The target is a DUF4258 domain-containing protein, or possibly one domain of it.

Target sequence: MVAMKFKCTQYFQAVRTRPDRAMIEDDWILRTLQSPDHEVIQADGRIRRWKRIEEREGRYLRVILLPDGETVHNAFFDRRFKL

Starting antibody Fv, with VH and VL each numbered sequentially: VH: QVQLQQSDAELVKPGASVKISCKASGYTLQVRVIHWVKQKPEQGLEWIGYIAQRIGKTKYNEKFKGKATLTADKSSSTAYMQLNSLTSEDSAVYFCKMKFVAYWGQGTTLTVSS VL: DIVMTQSQKFMSTSLGNRVSVTCKASQNINERLAWFQQKPGQSPKTLIYSADLRHSGVPDRFTGSGSGTDFTLTINNVQSEDLAEYFCQQNYSSPYTFGGGTKLEIK

Modelled complex:
Amino acid sequence: MVAMKFKCTQYFQAVRTRPDRAMIEDDWILRTLQSPDHEVIQADGRIRRWKRIEEREGRYLRVILLPDGETVHNAFFDRRFKL
Amino acid sequence: QVQLQQSDAELVKPGASVKISCKASGYTLQVRVIHWVKQKPEQGLEWIGYIAQRIGKTKYNEKFKGKATLTADKSSSTAYMQLNSLTSEDSAVYFCKMKFVAYWGQGTTLTVSS
Amino acid sequence: DIVMTQSQKFMSTSLGNRVSVTCKASQNINERLAWFQQKPGQSPKTLIYSADLRHSGVPDRFTGSGSGTDFTLTINNVQSEDLAEYFCQQNYSSPYTFGGGTKLEIK
Repeated sequence: MVAMKFKCTQYFQAVRTRPDRAMIEDDWILRTLQSPDHEVIQADGRIRRWKRIEEREGRYLRVILLPDGETVHNAFFDRRFKL
Repeated sequence: QVQLQQSDAELVKPGASVKISCKASGYTLQVRVIHWVKQKPEQGLEWIGYIAQRIGKTKYNEKFKGKATLTADKSSSTAYMQLNSLTSEDSAVYFCKMKFVAYWGQGTTLTVSS
Repeated sequence: DIVMTQSQKFMSTSLGNRVSVTCKASQNINERLAWFQQKPGQSPKTLIYSADLRHSGVPDRFTGSGSGTDFTLTINNVQSEDLAEYFCQQNYSSPYTFGGGTKLEIK
């Protein structure tokens, strides 16, 4: 599954075909990039953004960006995240 | 909403340098990536580069390397673009923008006149 | 560099009509294309990103479509405030190049 709407790493491309990741819509990733509910910068410079996804029962999607603030490295539903 | 406020218009002599500022307000996230764009009436729009404000990482259109230098003040939500060795070809309106923010900065008109 | 071509430099229409602005990339850019509106005397405003996603507050009469190399901005039920120039920009590969623009006039 190729990410048509945003720049991403080879790792992201590889893992998004997994059953637990294949159901994550590109639009949800883009919403998380545009208007995250929370943002944290990791020690290595990568950026974590979370967004509540109403279509998935209000679960929080975590999206990981490279330090360039543009390239998506990972996306998954983060069951442990709490605001 | 998020607003990008740019510094005032500049009238300068050839060979001089200018520093244009872009300050974001109403934006609550830590990471700001500021893009800079040049507009000339008959030549359209050109992407200059970006700066990831918090970490200072930059990327430039090769055409503008040596002409433009992008910097940012981490504490003040302000990004800067310095233009060096100005010529009449640098006369244009310069905009700052963020990828996911609808309204661009209001623009800064630069006039280079001998 | 990826060349973005807007073959229609000028377009004229009447209120209530549908118009389509086209943008062609010199190579595949997936769906990594944005559309901007610039009204006379104003700075640009983002309408569409990622080919077909409207920015918040943009009327749904603006729609984007296309993938690969051929992209379209469609304005349904054209209103007088749509008098503007429309630009595309790719963000697939640096430098992030713009189309030459399409000026829309309302009769």

All structures and binding effects described here come from prediction, not measurement.

Round 1 makes the swap VL S50V, and the variant is predicted to bind far less avidly than the starting design. VL Ser50, in CDR-L2, rests against the target's Lys5 and hydrogen-bonds with it, in part through that residue's backbone. With valine there, no reliable complex emerges. Valine is branched and has no hydroxyl, so the result suggests that this spot needs a small polar side chain. The starting design remains the current lead.

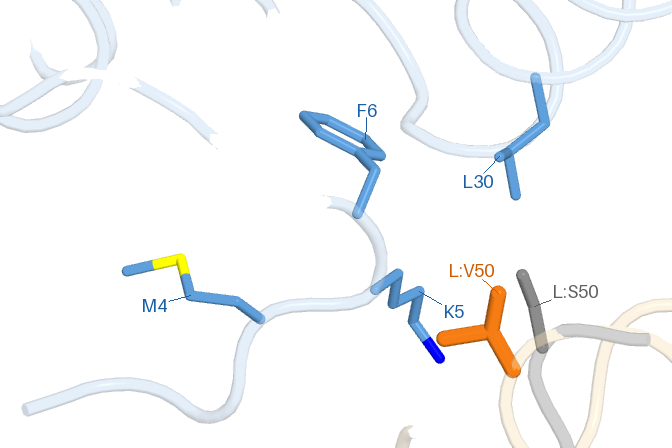
VL S50V beside target Met4, Lys5, Phe6 and Leu30, with the old side chain gray, the new one orange and the target's residues blue. These views use one predicted model apiece and draw its polar contacts as dashes; a bond that most other predictions lack is treated as absent in the text.

In round 2, VH V33Q gives a modelled bond with the target that is stronger than in the current lead. VH Val33, in CDR-H1, only grazes the target loop at Asp68 and Gly69. Glutamine is longer and ends in an amide, which hydrogen-bonds to the Asp68 backbone and to Glu70. The antibody also shifts: VH Leu29 and VH Gln30 lose their hold on target Glu39, while VH Val31 gains a backbone hydrogen bond to target Arg49. The benefit probably comes from giving an acidic loop a polar partner that can reach it. This variant becomes the current lead.

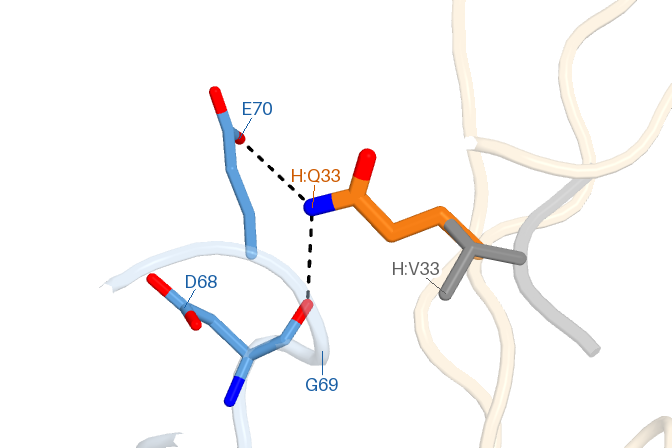
VH V33Q with target Asp68, Gly69 and Glu70.

Round 3 introduces VL R32N, with which the binder is expected to underperform the current lead by a wide margin. VL Arg32, in CDR-L1, lies along target Lys5 and Phe6 and forms a salt bridge with Glu70, linking distant parts of the target's sequence. The asparagine variant has no dependable binding mode, plausibly because a short, neutral side chain cannot span that gap. The swap is dropped.

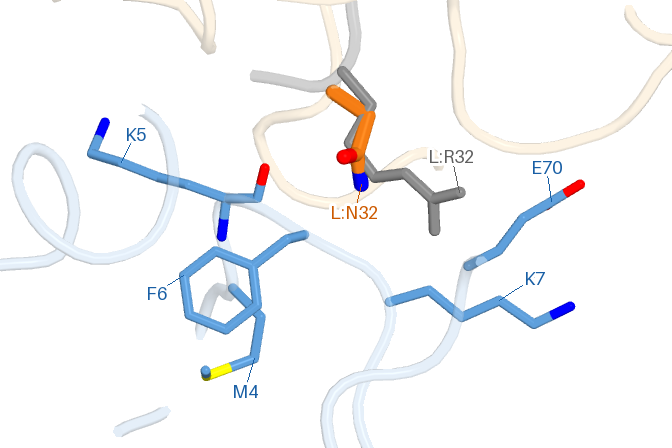
VL R32N with target Lys5, Phe6, Lys7 and Glu70.

Round 4 combines VH R32K with VL R32L, and the variant is predicted to bind much less avidly than the current lead. VH Arg32 forms a salt bridge with target Glu39, hydrogen-bonds to the Leu33 backbone and lies against Arg49 despite their like charges. Lysine keeps the charge but holds no stable contact. VL Leu32 retains Phe6 while giving up Lys5 and Glu70. The antibody moves, and VH Gln33 loses its hydrogen bond to Glu70 as well. Either swap could be responsible, and both arginines stay.

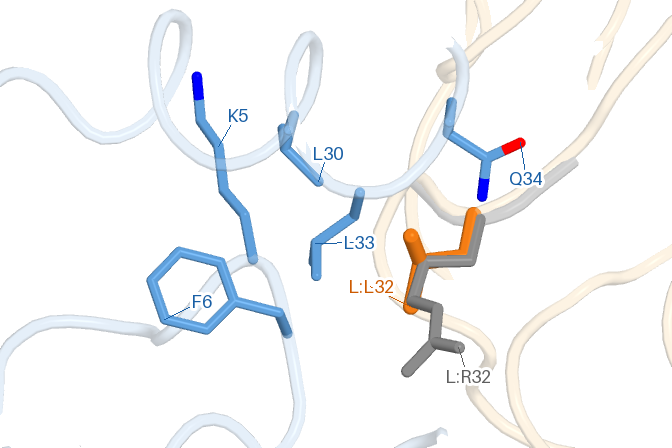
VL R32L with target Lys5, Phe6, Leu30, Leu33 and Gln34, the old binder superposed on the new pose.

Round 5 pairs VH I55Y with VL H55L, for a computed bond about as strong as in the current lead. VH Ile55, in CDR-H2, covers target Pro67 and Asp68, whereas tyrosine covers Pro67 and Gly45. VL His55 hydrogen-bonds to target Gln34, and leucine replaces that bond with packing against Leu30 and Gln34 on the same helix. The exchanges may be individually neutral or may cancel. Neither is carried forward.

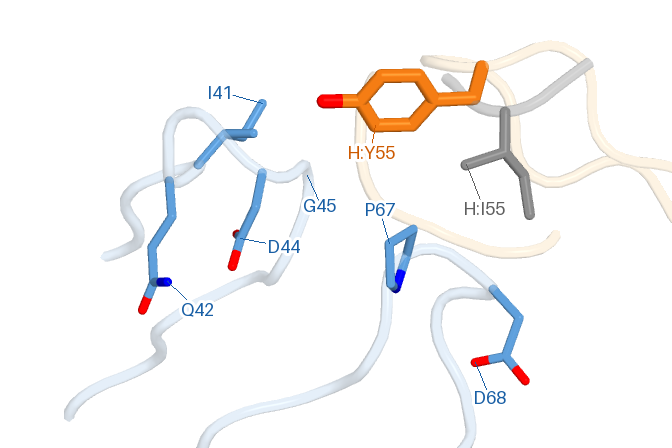
VH I55Y with target Ile41, Gly45, Pro67 and Asp68.

With VL R32F, the swap in round 6, the binder is predicted to fall far behind the current lead. The ring spreads over the target's N-terminal segment, touching Val2, Met4, Lys5, Phe6 and Lys7. However, the salt bridge to Glu70 is gone, and VH Phe100 also loses contact with that glutamate. Asparagine, leucine and phenylalanine all lack arginine's combination of reach and positive charge, and broader packing appears to be no substitute. VL Arg32 stays.

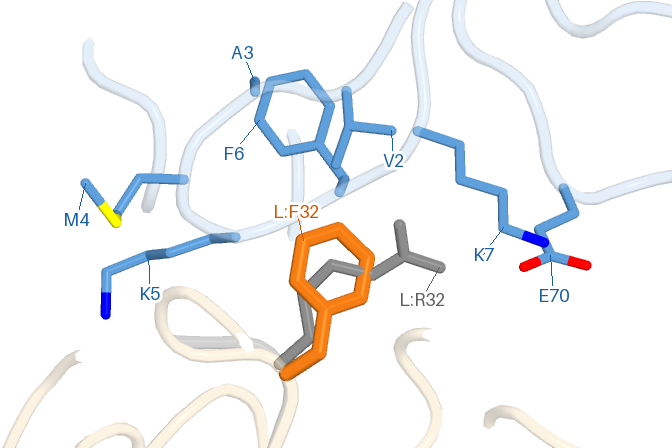
VL R32F with target Val2, Met4, Lys5, Phe6, Lys7 and Glu70.

Round 7 joins VH A52G to VL Y49R, and the variant is expected to bind far less avidly than the current lead. VH Ala52 only brushes target Asp68, while the framework residue VL Tyr49 lies against Leu30 and Gln34 on the target's helix. No convincing complex is found after the swaps. Glycine could loosen CDR-H2, and arginine puts a positive charge near target Arg31, but their effects cannot be separated. Both are discarded.

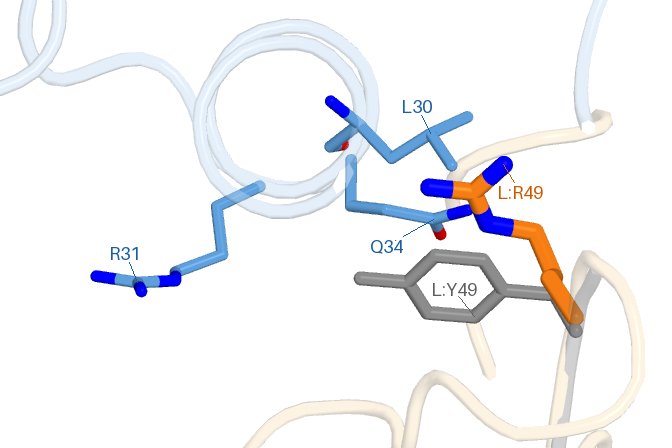
VL Y49R with target Leu30, Arg31 and Gln34, the variant superposed on the earlier design's pose.

In round 8, VH F100W yields a predicted bond weaker than in the current lead. VH Phe100, in CDR-H3, sits between target Leu33 and Gln34 on the helix and Glu70 on the loop. Tryptophan keeps these contacts and adds Gly69, but VH Lys99 loses a salt bridge to Glu70 and VH Ile55 leaves Asp68. The larger ring seems to disturb its neighbors, and phenylalanine is retained.

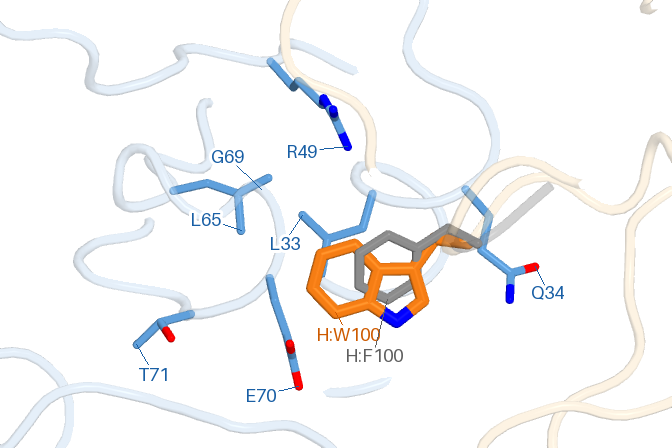
VH F100W with target Leu33, Gln34, Gly69 and Glu70.

Round 9 brings together VH F100N and VL S50N, with which the binder is expected to trail the current lead badly. The former removes the ring between the target's helix and Glu70, and the latter replaces the serine bonded to target Lys5. The variant settles into no reliable complex. Asparagine is polar but larger than serine, so size may matter at VL position 50, although the lost ring could equally explain the result. Neither swap is kept.

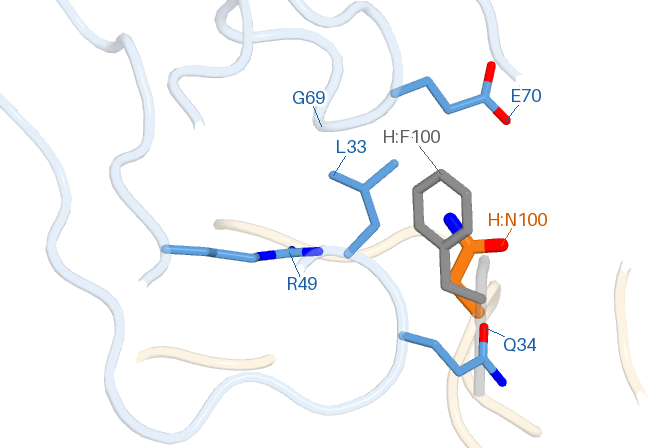
VH F100N with target Leu33, Gln34, Arg49 and Glu70.

The VH V31G variant of round 10 is predicted to bind more avidly than the current lead. VH Val31, in CDR-H1, rests on target strand residues Glu39, Ile41 and Ile47 and makes a backbone hydrogen bond to Arg49. Glycine gives up the packing and keeps only that bond. The contacts alone do not explain the gain, though glycine may relieve crowding or allow a more comfortable backbone conformation. The variant becomes the current lead.

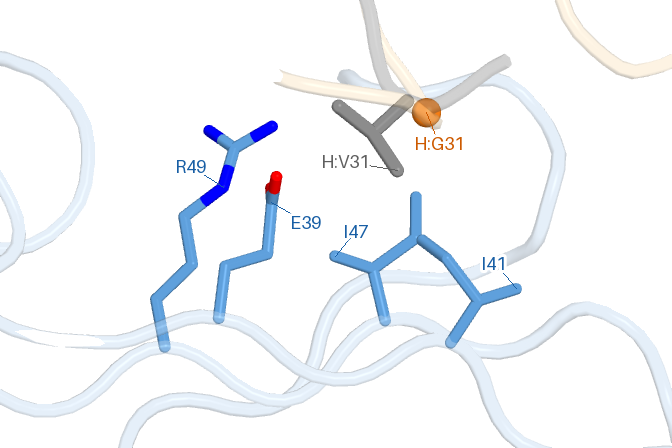
VH V31G with target Glu39, Ile41, Ile47 and Arg49.

In round 11, VH K99G leaves the modelled bond weaker than in the current lead. VH Lys99, in CDR-H3, lies against target Glu70, whereas glycine makes no lasting contact. The adjacent VH Phe100 also comes away from Leu33, Gln34 and Glu70. A long, basic side chain here probably both complements the glutamate and helps hold the ring in place. The swap is not kept.

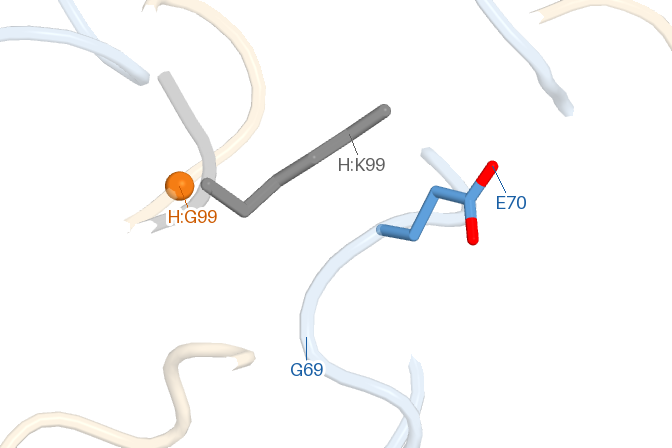
VH K99G with target Gly69 and Glu70.

Round 12 combines VH A52N with VH F100L, and the binder is predicted to underperform the current lead severely. Where alanine hardly touches the target, VH Asn52 hydrogen-bonds to the backbone of Pro67 and Asp68. VH Leu100 makes a backbone hydrogen bond to target Gln34 but loses the ring's packing on Leu33, Gln34 and Glu70. New hydrogen bonds thus do not guarantee a better design. The result fits a preference for phenylalanine, without isolating it, and both swaps are dropped.

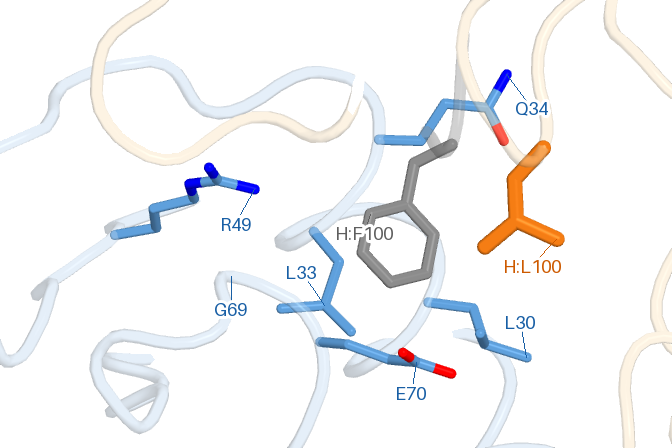
VH F100L with target Leu33, Gln34, Gly69 and Glu70.

Round 13 makes VH R54L/K99R, a variant expected to bind more avidly than the current lead. VH Arg54, in CDR-H2, touches only target Ile41, while leucine settles against Ile41, Gly45, Ile47 and Pro67, a nonpolar patch suited to a hydrocarbon side chain. VH Arg99 keeps the lysine's packing on target Glu70 and adds a salt bridge to it. Each swap makes chemical sense, but neither can be credited alone. Both pass into the current lead.

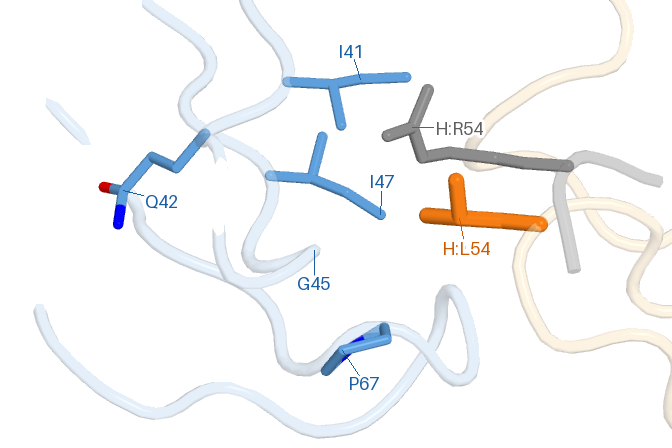
VH R54L with target Ile41, Gly45, Ile47 and Pro67.

In round 14, VL N30E gives a computed bond about as strong as in the current lead. VL Asn30, in CDR-L1, touches target Met4. Glutamate also reaches Ala3, while the neighboring VL Glu31 trades its packing on Met4 for Ala3. The new charge finds no partner, which may be why so little changes. The current lead stands.

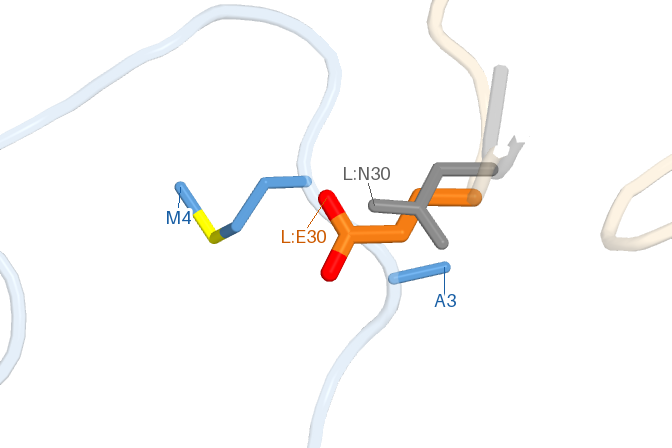
VL N30E with target Ala3 and Met4.

With VL L53F in round 15, the binder is expected to track the current lead closely. VL Leu53, in CDR-L2, touches target Lys5, Asp27 and Leu30. Phenylalanine leaves Lys5 and extends along the helix to Arg31. Elsewhere, VL Ser50 gains contact with Leu30, but VH Arg32 loses its salt bridge to Glu39 and VH Leu54 loses Ile47 and Pro67. Gains and losses appear to balance, and leucine stays.

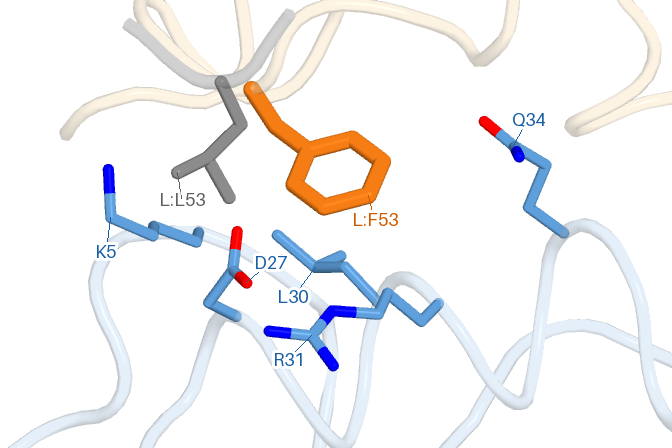
VL L53F with target Lys5, Asp27, Leu30 and Arg31.

Round 16 makes VL N30E/E31M, and the variant is predicted to bind about as well as the current lead. VL Met31 gives up the glutamate's salt bridge to target Lys5 but keeps its main-chain hydrogen bond with Met4, and VL Glu30 adds a hydrogen bond to the Met4 backbone. Backbone pairing may therefore matter more here than charge. VL Arg32 also loses its salt bridge to Glu70, suggesting that this bridge is not the whole of the arginine's value. Neither swap is adopted.

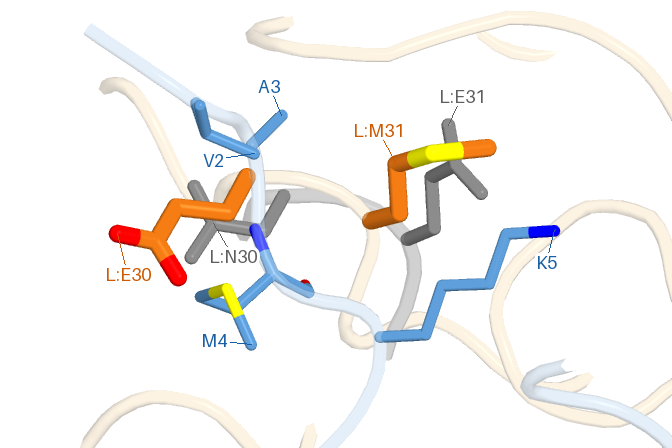
VL N30E/E31M with target Val2, Ala3, Met4 and Lys5.

In round 17, VH A52P makes the predicted bond weaker than in the current lead. Proline loses the alanine's light touch on target Asp68, and the effects spread: VH Arg32 loses its salt bridge to Glu39, VH Gln33 its hydrogen bond to Glu70, and VH Leu54 its contact with Gly45. Every variant altered at this position has fared worse, so alanine may help to position the surrounding loops, although only proline is tested alone. The swap is discarded.

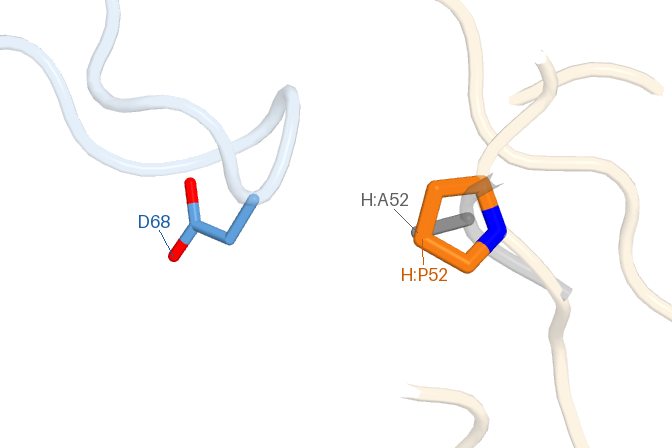
VH A52P with target Asp68.

The best design overall is the lead from round 13, carrying VH V31G/V33Q/R54L/K99R and an unchanged VL. It is predicted to bind far better than the starting design, and its interface is modelled with confidence.

Final sequence: VH: QVQLQQSDAELVKPGASVKISCKASGYTLQGRQIHWVKQKPEQGLEWIGYIAQLIGKTKYNEKFKGKATLTADKSSSTAYMQLNSLTSEDSAVYFCKMRFVAYWGQGTTLTVSS VL: DIVMTQSQKFMSTSLGNRVSVTCKASQNINERLAWFQQKPGQSPKTLIYSADLRHSGVPDRFTGSGSGTDFTLTINNVQSEDLAEYFCQQNYSSPYTFGGGTKLEIK

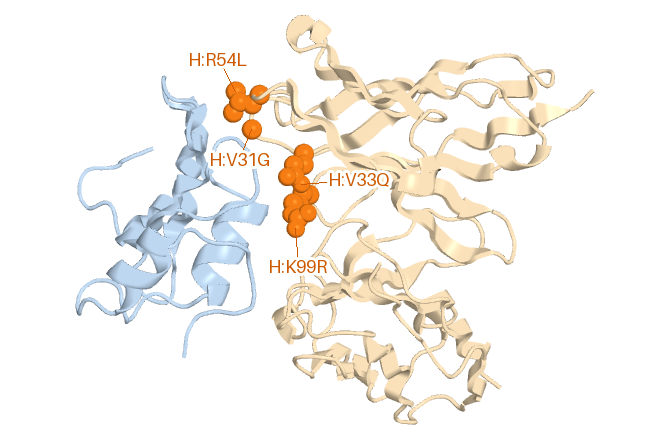
The whole final complex, with the target pale blue, the binder pale orange and the side chains that differ from the start shown as orange spheres.

The predictions favor a binder that meets the target's Asp68–Glu70 loop with long hydrogen-bond donors and positive charge: glutamine at VH 33, a basic residue at VH 99 and arginine at VL 32. On the target's strands, they favor glycine at VH 31, whose backbone bonds to Arg49, and the best design places leucine at VH 54 against Ile41, Ile47 and Pro67, with VH Arg32 facing Glu39. The helix bearing Leu30, Leu33 and Gln34 appears best served by phenylalanine at VH 100 and tyrosine at VL 49. The N-terminal segment is held through backbone hydrogen bonds, with serine at VL 50 favored against Lys5.

VL positions 30, 31 and 53, and position 55 of both chains, tolerate the swaps tried, without predicted gain. The changes to avoid are a neutral residue at VL 32, valine at VL 50, glycine at VH 99, tryptophan at VH 100 and proline at VH 52. Extra bulk and extra contacts do not by themselves improve predicted binding, particularly when they displace the residues around the target's Glu70.